A histidine on one of the target's helices lay at the heart of the modelled site, within hydrogen-bonding reach of three binder side chains. The target was a bacterial DUF1801 domain-containing protein, and the binder was a 118-residue nanobody, numbered here sequentially along its chain. Every structure and outcome described, and so every conclusion about binding, came from computation rather than measurement.

Target sequence: MTTPCVFIRRCCDIAALASTLAPPPDEIADALNAFDAPVRNKLISLRALIYETAEETPQIGRISETLKWGQPSYAPAKPRIGSSIRLGTSNKAAGQCALFFICHTNLVDQFREIYAETLRFEGNRAIVINPAGALPREPLKHCIAMALSYHLNKQAGLS

Starting nanobody: QVQLVESGGGLVQPGGSLRLSCAASGFTFSNYMMNWYRQVPGQGLEWVTSIFVLGGTLYADSVKGRFTVSRDNPKSTVSLQMNSLKPEDTGVYYCMAFNSSSPSTLHWGQGTQVTVSS

Here is the predicted structure of the unmutated complex.
Amino acid sequence: MTTPCVFIRRCCDIAALASTLAPPPDEIADALNAFDAPVRNKLISLRALIYETAEETPQIGRISETLKWGQPSYAPAKPRIGSSIRLGTSNKAAGQCALFFICHTNLVDQFREIYAETLRFEGNRAIVINPAGALPREPLKHCIAMALSYHLNKQAGLS
Amino acid sequence: QVQLVESGGGLVQPGGSLRLSCAASGFTFSNYMMNWYRQVPGQGLEWVTSIFVLGGTLYADSVKGRFTVSRDNPKSTVSLQMNSLKPEDTGVYYCMAFNSSSPSTLHWGQGTQVTVSS
């Protein structure tokens, strides 16, 4: 499997970070390659951000990358760490990327309370990202970390 | 009554240091992820750092290496050590507590002003 060349940029820190990721498994690559280039490139950037966030948050541990309902899905490999994030496109807004969260976590409602001015949302399931725009990296890293550590953020009350 | 009270803000010259503290009451502090945000007038909230229930930390790129977050569960406090301060660190710093329980709970402090100016 070859690394995509579209992310090679001179003197770009983001490109350097993206270039250090191992290629995705074939089934994930196929799912991503099925999207038009603007959407595909943004989903690849979101994928890279998920791995970057997990690396910076050691308690999350290794990420399991699988397909769920045809969509790339990312969750801590060990049980009882966090909730999954799926990558795809908006059901309501054509041409928009989406990060999907598990509805019963209520995470999107919390993200909306924090980031109403910065991020766009869809129902109680999704953060919606315009593929033409810059990634709002800091808010997304925080949301990704909250999702991937979801079960850790309530387990300390074992008493 | 849930309460989060920030303290330790002030005026400091570039390159200086400050230590912020957030004292929590009215909830089981050890069950909450603790967060620091800052706000410059006319701009939205900017996430600064988080410390998770089990003690792991995550930092915004702009403060990585300069700021250190810590928590003291027996004292129900979270602290933010801010070193090598820059004028762009100026803002009102807010403490926020988050718990993933259903329904999820957010509590906000009232803020403390940090001004970095020569």
């Amino acid at each position: 499997m070859t690394t995509p060349c579209v992310f090679i940029r001179r003197c770009c820190d983001i490109a350097a970070l993206a270039s250090t990721l191992a290629p995705p498994p074939d089934e994930i690559a196929d799912a991503l390659n099925a999207f038009d280039a603007p959407v595909r490139n943004k989903l690849i950037s979101l994928r890279a951000l998920i791995y970057e966030t997990a690396e910076e948050t050691p308690q999350i541990g290794r990420i399991s990358e699988t397909l769920k309902w045809g969509q790339p899905s990312y969750a801590p490999a060990k049980p009882r760490i966090g909730s999954s994030i799926r990558l795809g496109t908006s059901n309501k807004a054509a041409g928009q990327c989406a990060l999907f969260f598990i509805c019963h976590t209520n995470l999107v409602d919390q993200f909306r309370e924090i980031y109403a001015e910065t991020l766009r949302f869809e129902g109680n399931r999704a953060i919606v990202i315009n593929p033409a725009g810059a990634l709002p990296r800091e808010p997304l890293k925080h949301c990704i970390a909250m999702a991937l550590s979801y079960h850790l953020n309530k387990q300390a009350g074992l008493s | 009554q849930v309460q989060l009270v920030e303290s330790g803000g002030g005026l400091v010259q570039p390159g200086g240091s400050l230590r912020l503290s957030c004292a929590a009451s009215g909830f089981t502090f050890s069950n909450y992820m603790m967060n620091w945000y800052r706000q410059v007038p006319g701009q939205g909230l900017e996430w600064v750092t988080s410390i998770f229930v089990l003690g792991g930390t995550l930092y915004a790129d702009s403060v990585k290496g300069r700021f250190t977050v810590s928590r003291d569960n027996p004292k129900s406090t979270v602290s933010l050590q801010m070193n090598s301060l820059k004028p762009e660190d100026t803002g009102v710093y807010y403490c926020m507590a988050f718990n993933s329980s259903s329904p999820s709970t957010l509590h906000w402090g009232q803020g403390t002003q940090v001004t970095v100016s020569s």

That histidine, His142, was hydrogen-bonded to the binder's Asn35, Tyr37 and Ser50. To one side, CDR2 lay against the target's Thr57, Gln59, Ala145 and Ser149. To the other, CDR3 stretched from the target's Gln110 and Ile114 to Tyr150, Asn153 and Lys154. Each variant was made from the best design so far, called the parent, and compared with it.

Ser100→Ala/Leu106→Tyr, both in CDR3, was far inferior by the score. In the parent, Ser100 had hydrogen-bonded to the target's Tyr150 and rested against Asn153 and Lys154, while Leu106 had covered Gln110, Glu113 and Ile114. Alanine removed a hydroxyl and tyrosine added bulk, but the variant could not be placed reliably on the target, and neither edit could be singled out.

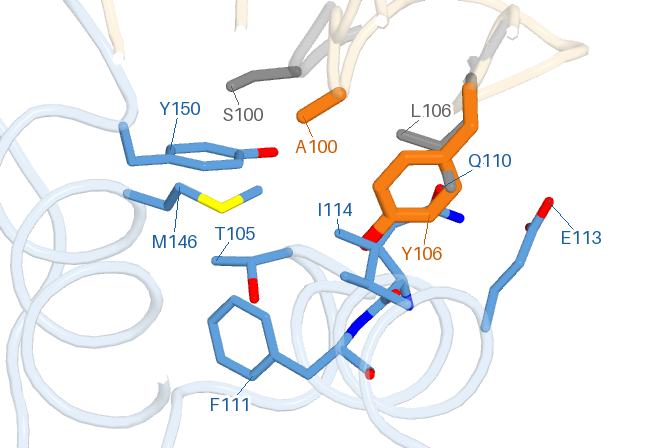
Ser100→Ala/Leu106→Tyr overlaid on the parent's pose near target Gln110, Ile114 and Tyr150, with old side chains gray, new ones orange and target residues blue. The close-ups each come from a single predicted structure, whose polar contacts are dashed; the text follows the consensus of the predictions, so the two can differ.

Leu58→Ile in CDR2 was inferior to the parent. Leucine had packed against the target's Glu56, whereas isoleucine only grazed it, along with Thr53, Thr57, Lys141 and Ala145. The two side chains are the same size, so shape was the likely cause: branching closer to the backbone seemed to cost a snug fit.

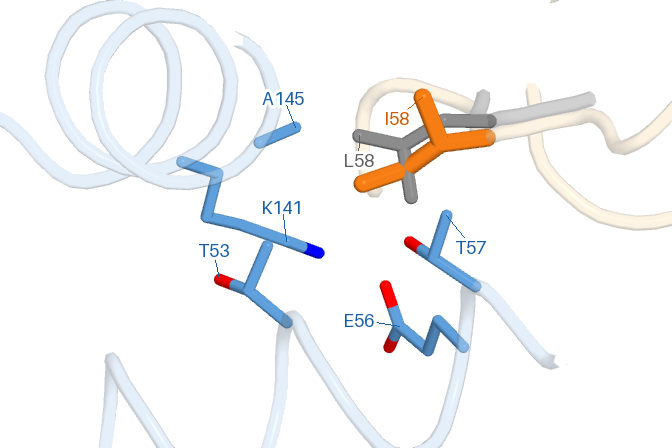
Leu58→Ile beside target Thr53, Glu56, Thr57, Lys141 and Ala145.

Phe52→Tyr/Leu106→Arg scored as far inferior. The ring of Phe52, in CDR2, had sat on the target's Thr57, Gln59, Ala145 and Ser149, and Leu106 had lain partly on Ile114. No dependable binding mode emerged. An added hydroxyl in the first patch or a charge in the second could each have been costly to bury.

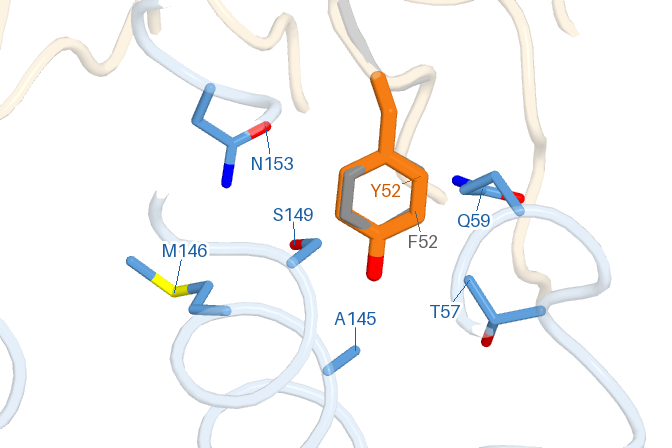
Phe52→Tyr laid onto the parent's pose among target Thr57, Gln59, Ala145 and Ser149.

Tyr59→Asp/Ser100→Thr was superior by the score and became the parent. Binder position 59, in CDR2, only brushed the target's Lys141 before and after. Thr100 kept the contact with Tyr150 and hydrogen-bonded to the backbones of both Tyr150 and Lys154, though it packed less widely than serine had. The new bond may have helped, as may an acid near Lys141, but the two effects were not separated.

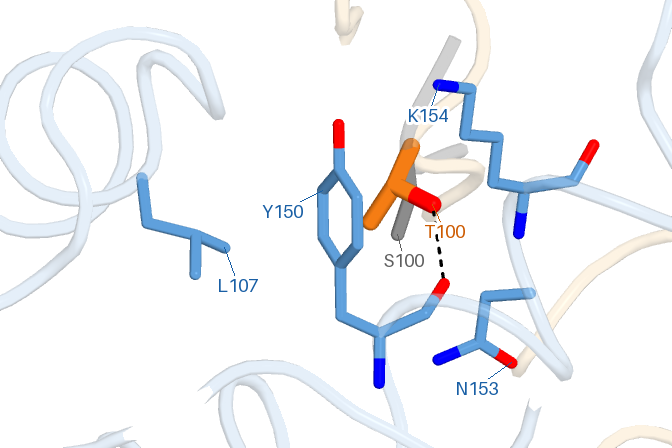
Ser100→Thr with target Leu107, Tyr150, Asn153 and Lys154.

Thr100→Ser/Ser101→Gly proved superior in turn, and was carried forward along with Asp59. The restored serine again packed on the target's Tyr150, Asn153 and Lys154, and it bonded to the backbones of Tyr150 and Asn153. Gly101 traded the old side-chain bond to the Lys154 backbone for one from its own backbone to Tyr150. Elsewhere, the binder's Ser104 gained a bond to the target's Thr105 backbone, and Phe98 came away from Gln110. Glycine's freedom may have let the loop settle differently, although the gain belonged to the pair.

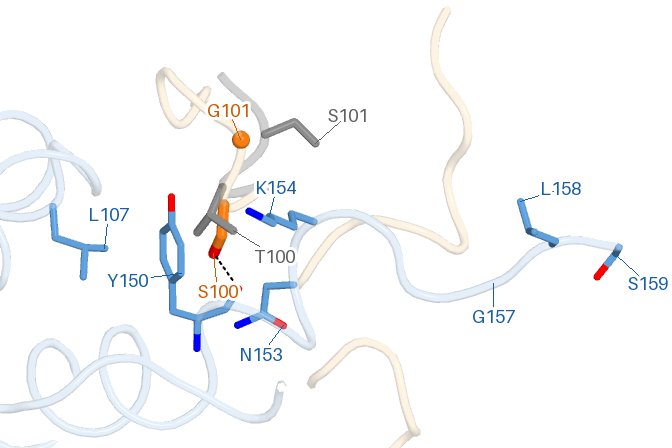
Thr100→Ser/Ser101→Gly near target Tyr150, Asn153, Lys154 and Gly157.

Phe52→Lys, made alone, was far inferior. In this parent the ring had packed on the target's Thr57, Gln59 and Ser149, and with lysine the model found no convincing complex. A flexible, charged chain was presumably a poor substitute for a flat nonpolar face against these uncharged residues.

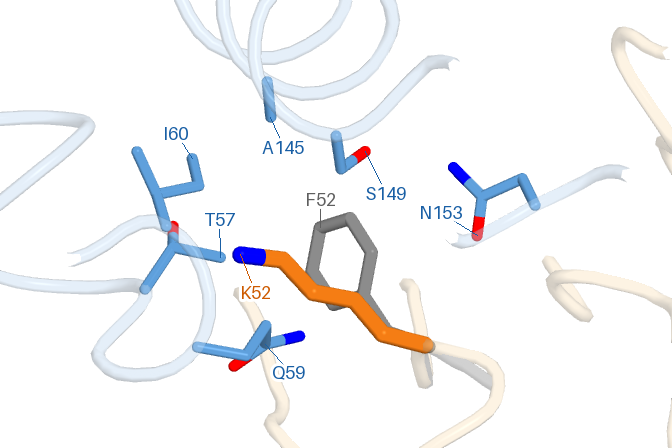
Phe52→Lys superimposed on the parent's pose, with target Thr57, Gln59, Ala145 and Ser149.

With Leu54→Asp/Ser100→Arg, the design was far inferior by the score. Leu54 in CDR2 had made no consistent contact in the parent, whereas Ser100 had been closely engaged with the target's Tyr150, Asn153 and Lys154. Arginine would have brought positive charge close to Lys154, a plausible penalty, but the placement was uncertain and the aspartate could not be excluded.

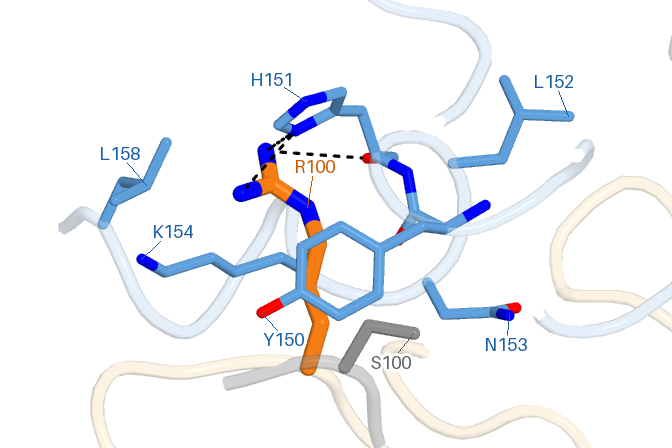
Ser100→Arg beside target Tyr150, Asn153 and Lys154.

Phe52→Arg/Asn99→Gly also came out far inferior. Besides replacing the ring on the target's Thr57, Gln59 and Ser149 with a charge, it removed a CDR3 side chain that had bonded to the Asn153 backbone and leaned on Lys154. Two loops lost contacts of the parent at once, and no trustworthy pose remained to show which mattered more.

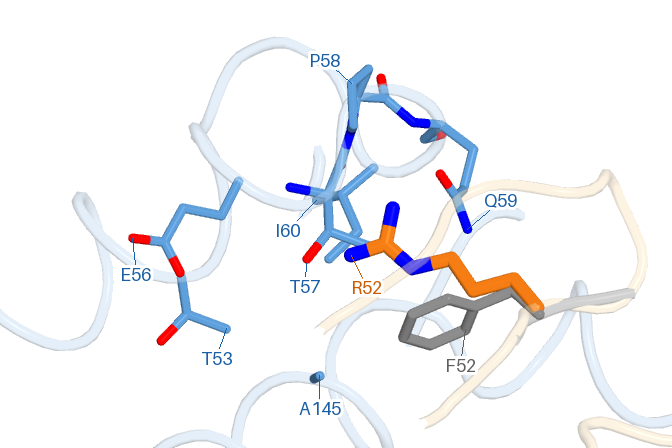
Phe52→Arg placed on the parent's pose near target Glu56, Thr57, Gln59 and Ala145.

Val53→Ala/Gly56→Leu, both in CDR2, was far inferior to the parent. Val53 had only skimmed the target's Leu152, Asn153 and Ala156, and Gly56 had scarcely reached Gln59. Such light contacts did not explain why the variant lacked a reliable pose. One possibility was that the loop needed glycine to make its turn.

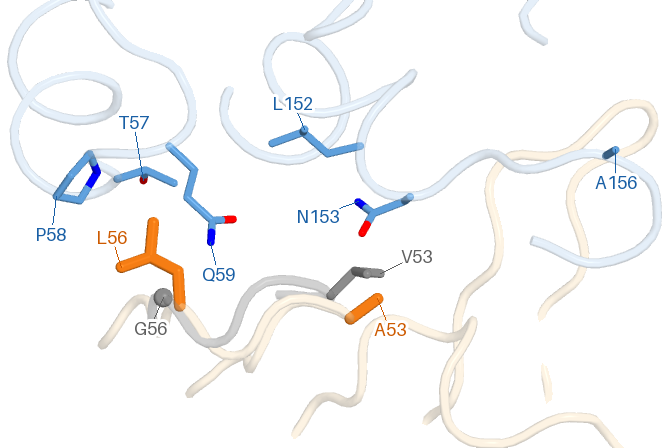
Val53→Ala/Gly56→Leu with target Thr57, Gln59, Leu152, Asn153 and Ala156.

The single edit Ser50→Gly was far inferior by the score. It removed the CDR2 hydroxyl that had hydrogen-bonded to the target's His142, and the complex was no longer predicted with confidence. That suggested the histidine needed this polar partner, although glycine could also have loosened the strand leading into the loop.

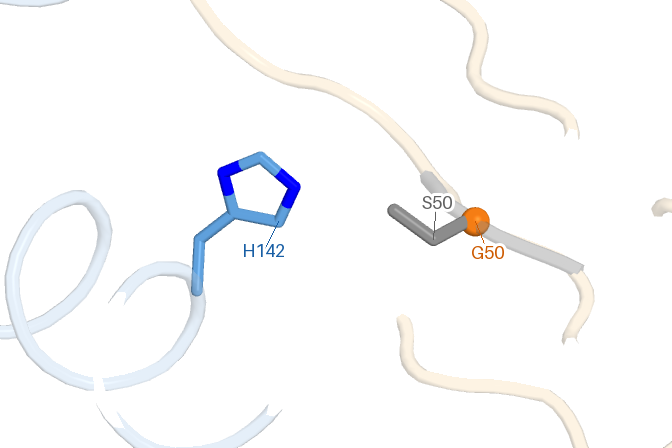
Ser50→Gly next to target His142.

Phe52→Ser/Gly56→Asp gave a far inferior design. Ser52 hydrogen-bonded to the target's Gln59 in place of the ring's packing on Thr57, Gln59 and Ser149. Asp56, where glycine had hardly made contact, packed on Thr57, Pro58 and Gln59 and bonded to the Gln59 backbone. The binder's Phe98 also lost touch with Asn153. The new polar contacts apparently did not repay the loss of the ring, the glycine or both.

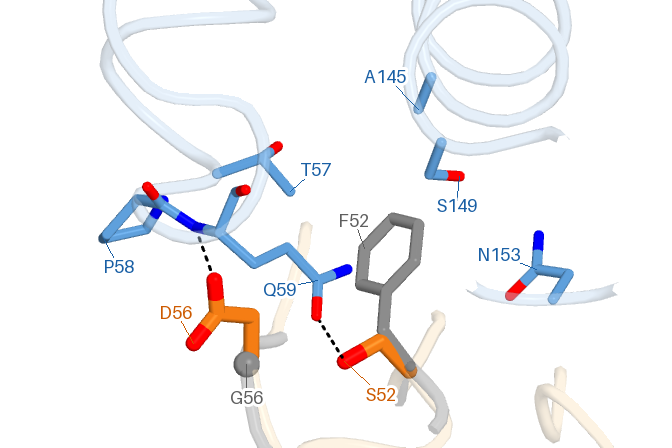
Phe52→Ser/Gly56→Asp among target Thr57, Pro58, Gln59 and Ser149.

Asn31→Arg/Phe52→Leu was likewise far inferior. In CDR1, Arg31 packed on the target's Ala156, which asparagine had only grazed. Leu52 kept Thr57 and Ser149 but no longer packed on Gln59. The binder's Leu54 and Gly56 gained backbone bonds to Gln59 and Phe98 returned to Gln110, while Asn99 left Lys154. These mixed changes did not account for so large a drop, though leucine may have filled the ring's place incompletely.

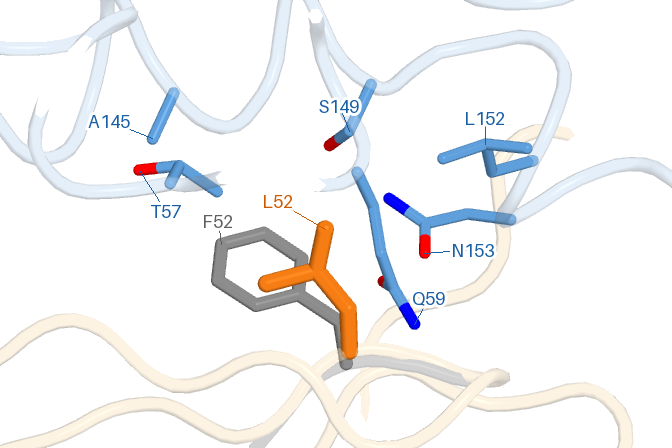
Phe52→Leu with target Thr57, Gln59, Ala145 and Ser149.

By the score, Phe52→Tyr/Ser100→Lys was far inferior, and it could not be positioned with any certainty. It altered both the ring on the target's Thr57, Gln59 and Ser149 and the serine bonded to Tyr150 and Asn153. Lysine may have been unwelcome near Lys154, but tyrosine had already appeared in one inferior pair, so either edit could have been responsible.

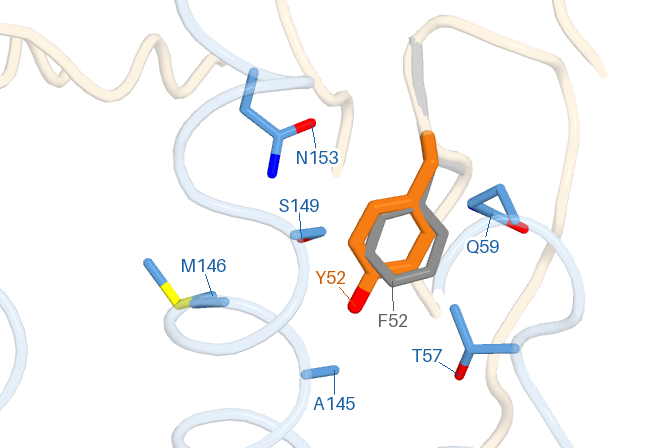
Phe52→Tyr overlaid on the parent's pose beside target Thr57, Gln59, Ala145 and Ser149.

Ser100→Phe was superior by the score and became the new parent. Phenylalanine gave up serine's hydrogen bonds, kept the packing on the target's Tyr150, Asn153 and Lys154, and reached Met146 as well. Covering the methionine and tyrosine with a ring was probably worth more than the bonds lost. The interface also adjusted elsewhere: the binder's Asn31 packed on Gly157, Tyr37 bonded to Tyr115, and the Val53 backbone bonded to Asn153. Meanwhile Met33 and Phe98 left Asn153, and Phe52 left Ser149.

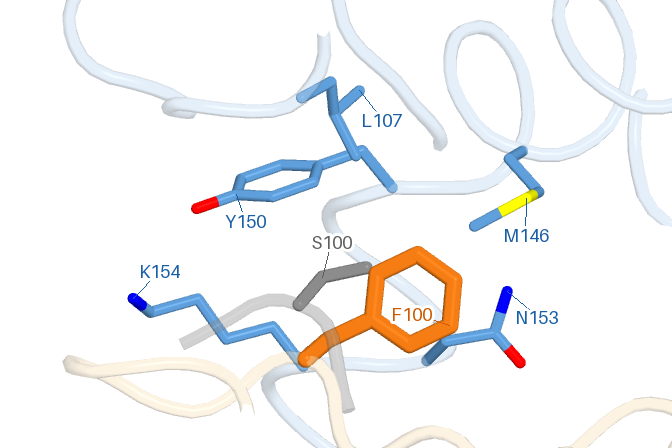
Ser100→Phe with target Leu107, Met146, Tyr150, Asn153 and Lys154.

Met33→Glu/Phe100→Thr was far inferior. Met33 in CDR1 had packed on the target's His142 and Met146, and Phe100 on the patch from Met146 to Lys154, but neither replacement held a steady contact. The binder shifted, losing the bonds from Asn31 to Gly157 and from Val53 to Asn153, as well as the packing of Tyr37 on Ile114. Since Thr100 had been tolerated earlier, the charge at position 33 was the stronger suspect, though losing the ring probably contributed.

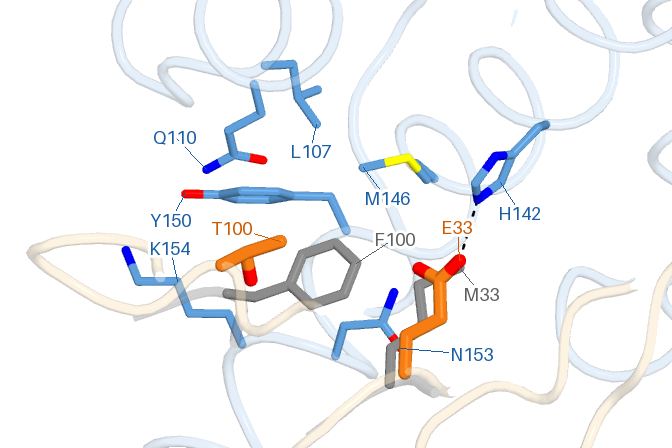
Met33→Glu/Phe100→Thr near target His142, Met146, Tyr150 and Lys154.

Phe52→His, on its own, was far inferior by the score. Phenylalanine had by then been packing on the target's Thr57, Ala145 and Asn153, and histidine yielded no credible pose. A flat ring alone was apparently not enough, perhaps because this one was smaller and more polar.

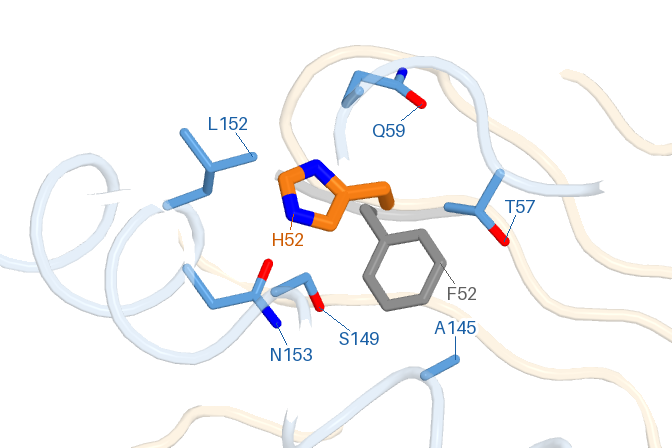
Phe52→His among target Thr57, Gln59, Ala145 and Asn153.

The best design overall was therefore the Ser100→Phe variant, which differed from the start by Tyr59→Asp/Ser100→Phe/Ser101→Gly. It was far superior to the starting nanobody by the score, and its interface was predicted with confidence.

Final nanobody: QVQLVESGGGLVQPGGSLRLSCAASGFTFSNYMMNWYRQVPGQGLEWVTSIFVLGGTLDADSVKGRFTVSRDNPKSTVSLQMNSLKPEDTGVYYCMAFNFGSPSTLHWGQGTQVTVSS

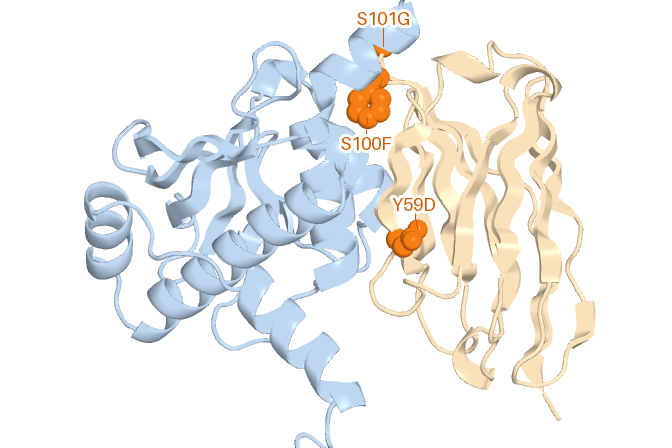
The whole final complex, with the target pale blue, the binder pale orange and the side chains that differ from the start as orange spheres.

The predictions favored a binder that gave the target's His142 polar partners and set a nonpolar ring on either side of it. Among those partners, Ser50 was shown to matter by a single edit, while Asn35 and Tyr37 were never varied. Phe52 covered the target's Thr57 and Ala145, and every variant that replaced it was far inferior, although only lysine and histidine were tested alone. Binder position 100 accepted a small hydroxyl side chain but did best with phenylalanine against Met146 and Tyr150, in a loop carrying Gly101. Leucine was preferred to isoleucine at position 58, against the target's Glu56. Untested framework contacts completed the modelled interface, including salt bridges from Asp61 to Arg137 and Lys141 and from Lys64 to Glu56.

The clearest things to avoid were a charged or polar replacement for Phe52 and the loss of the Ser50 hydroxyl. On the weaker evidence of paired edits, the predictions also favored keeping the binder's Met33, Gly56 and Leu106, and keeping positive charge away from position 100.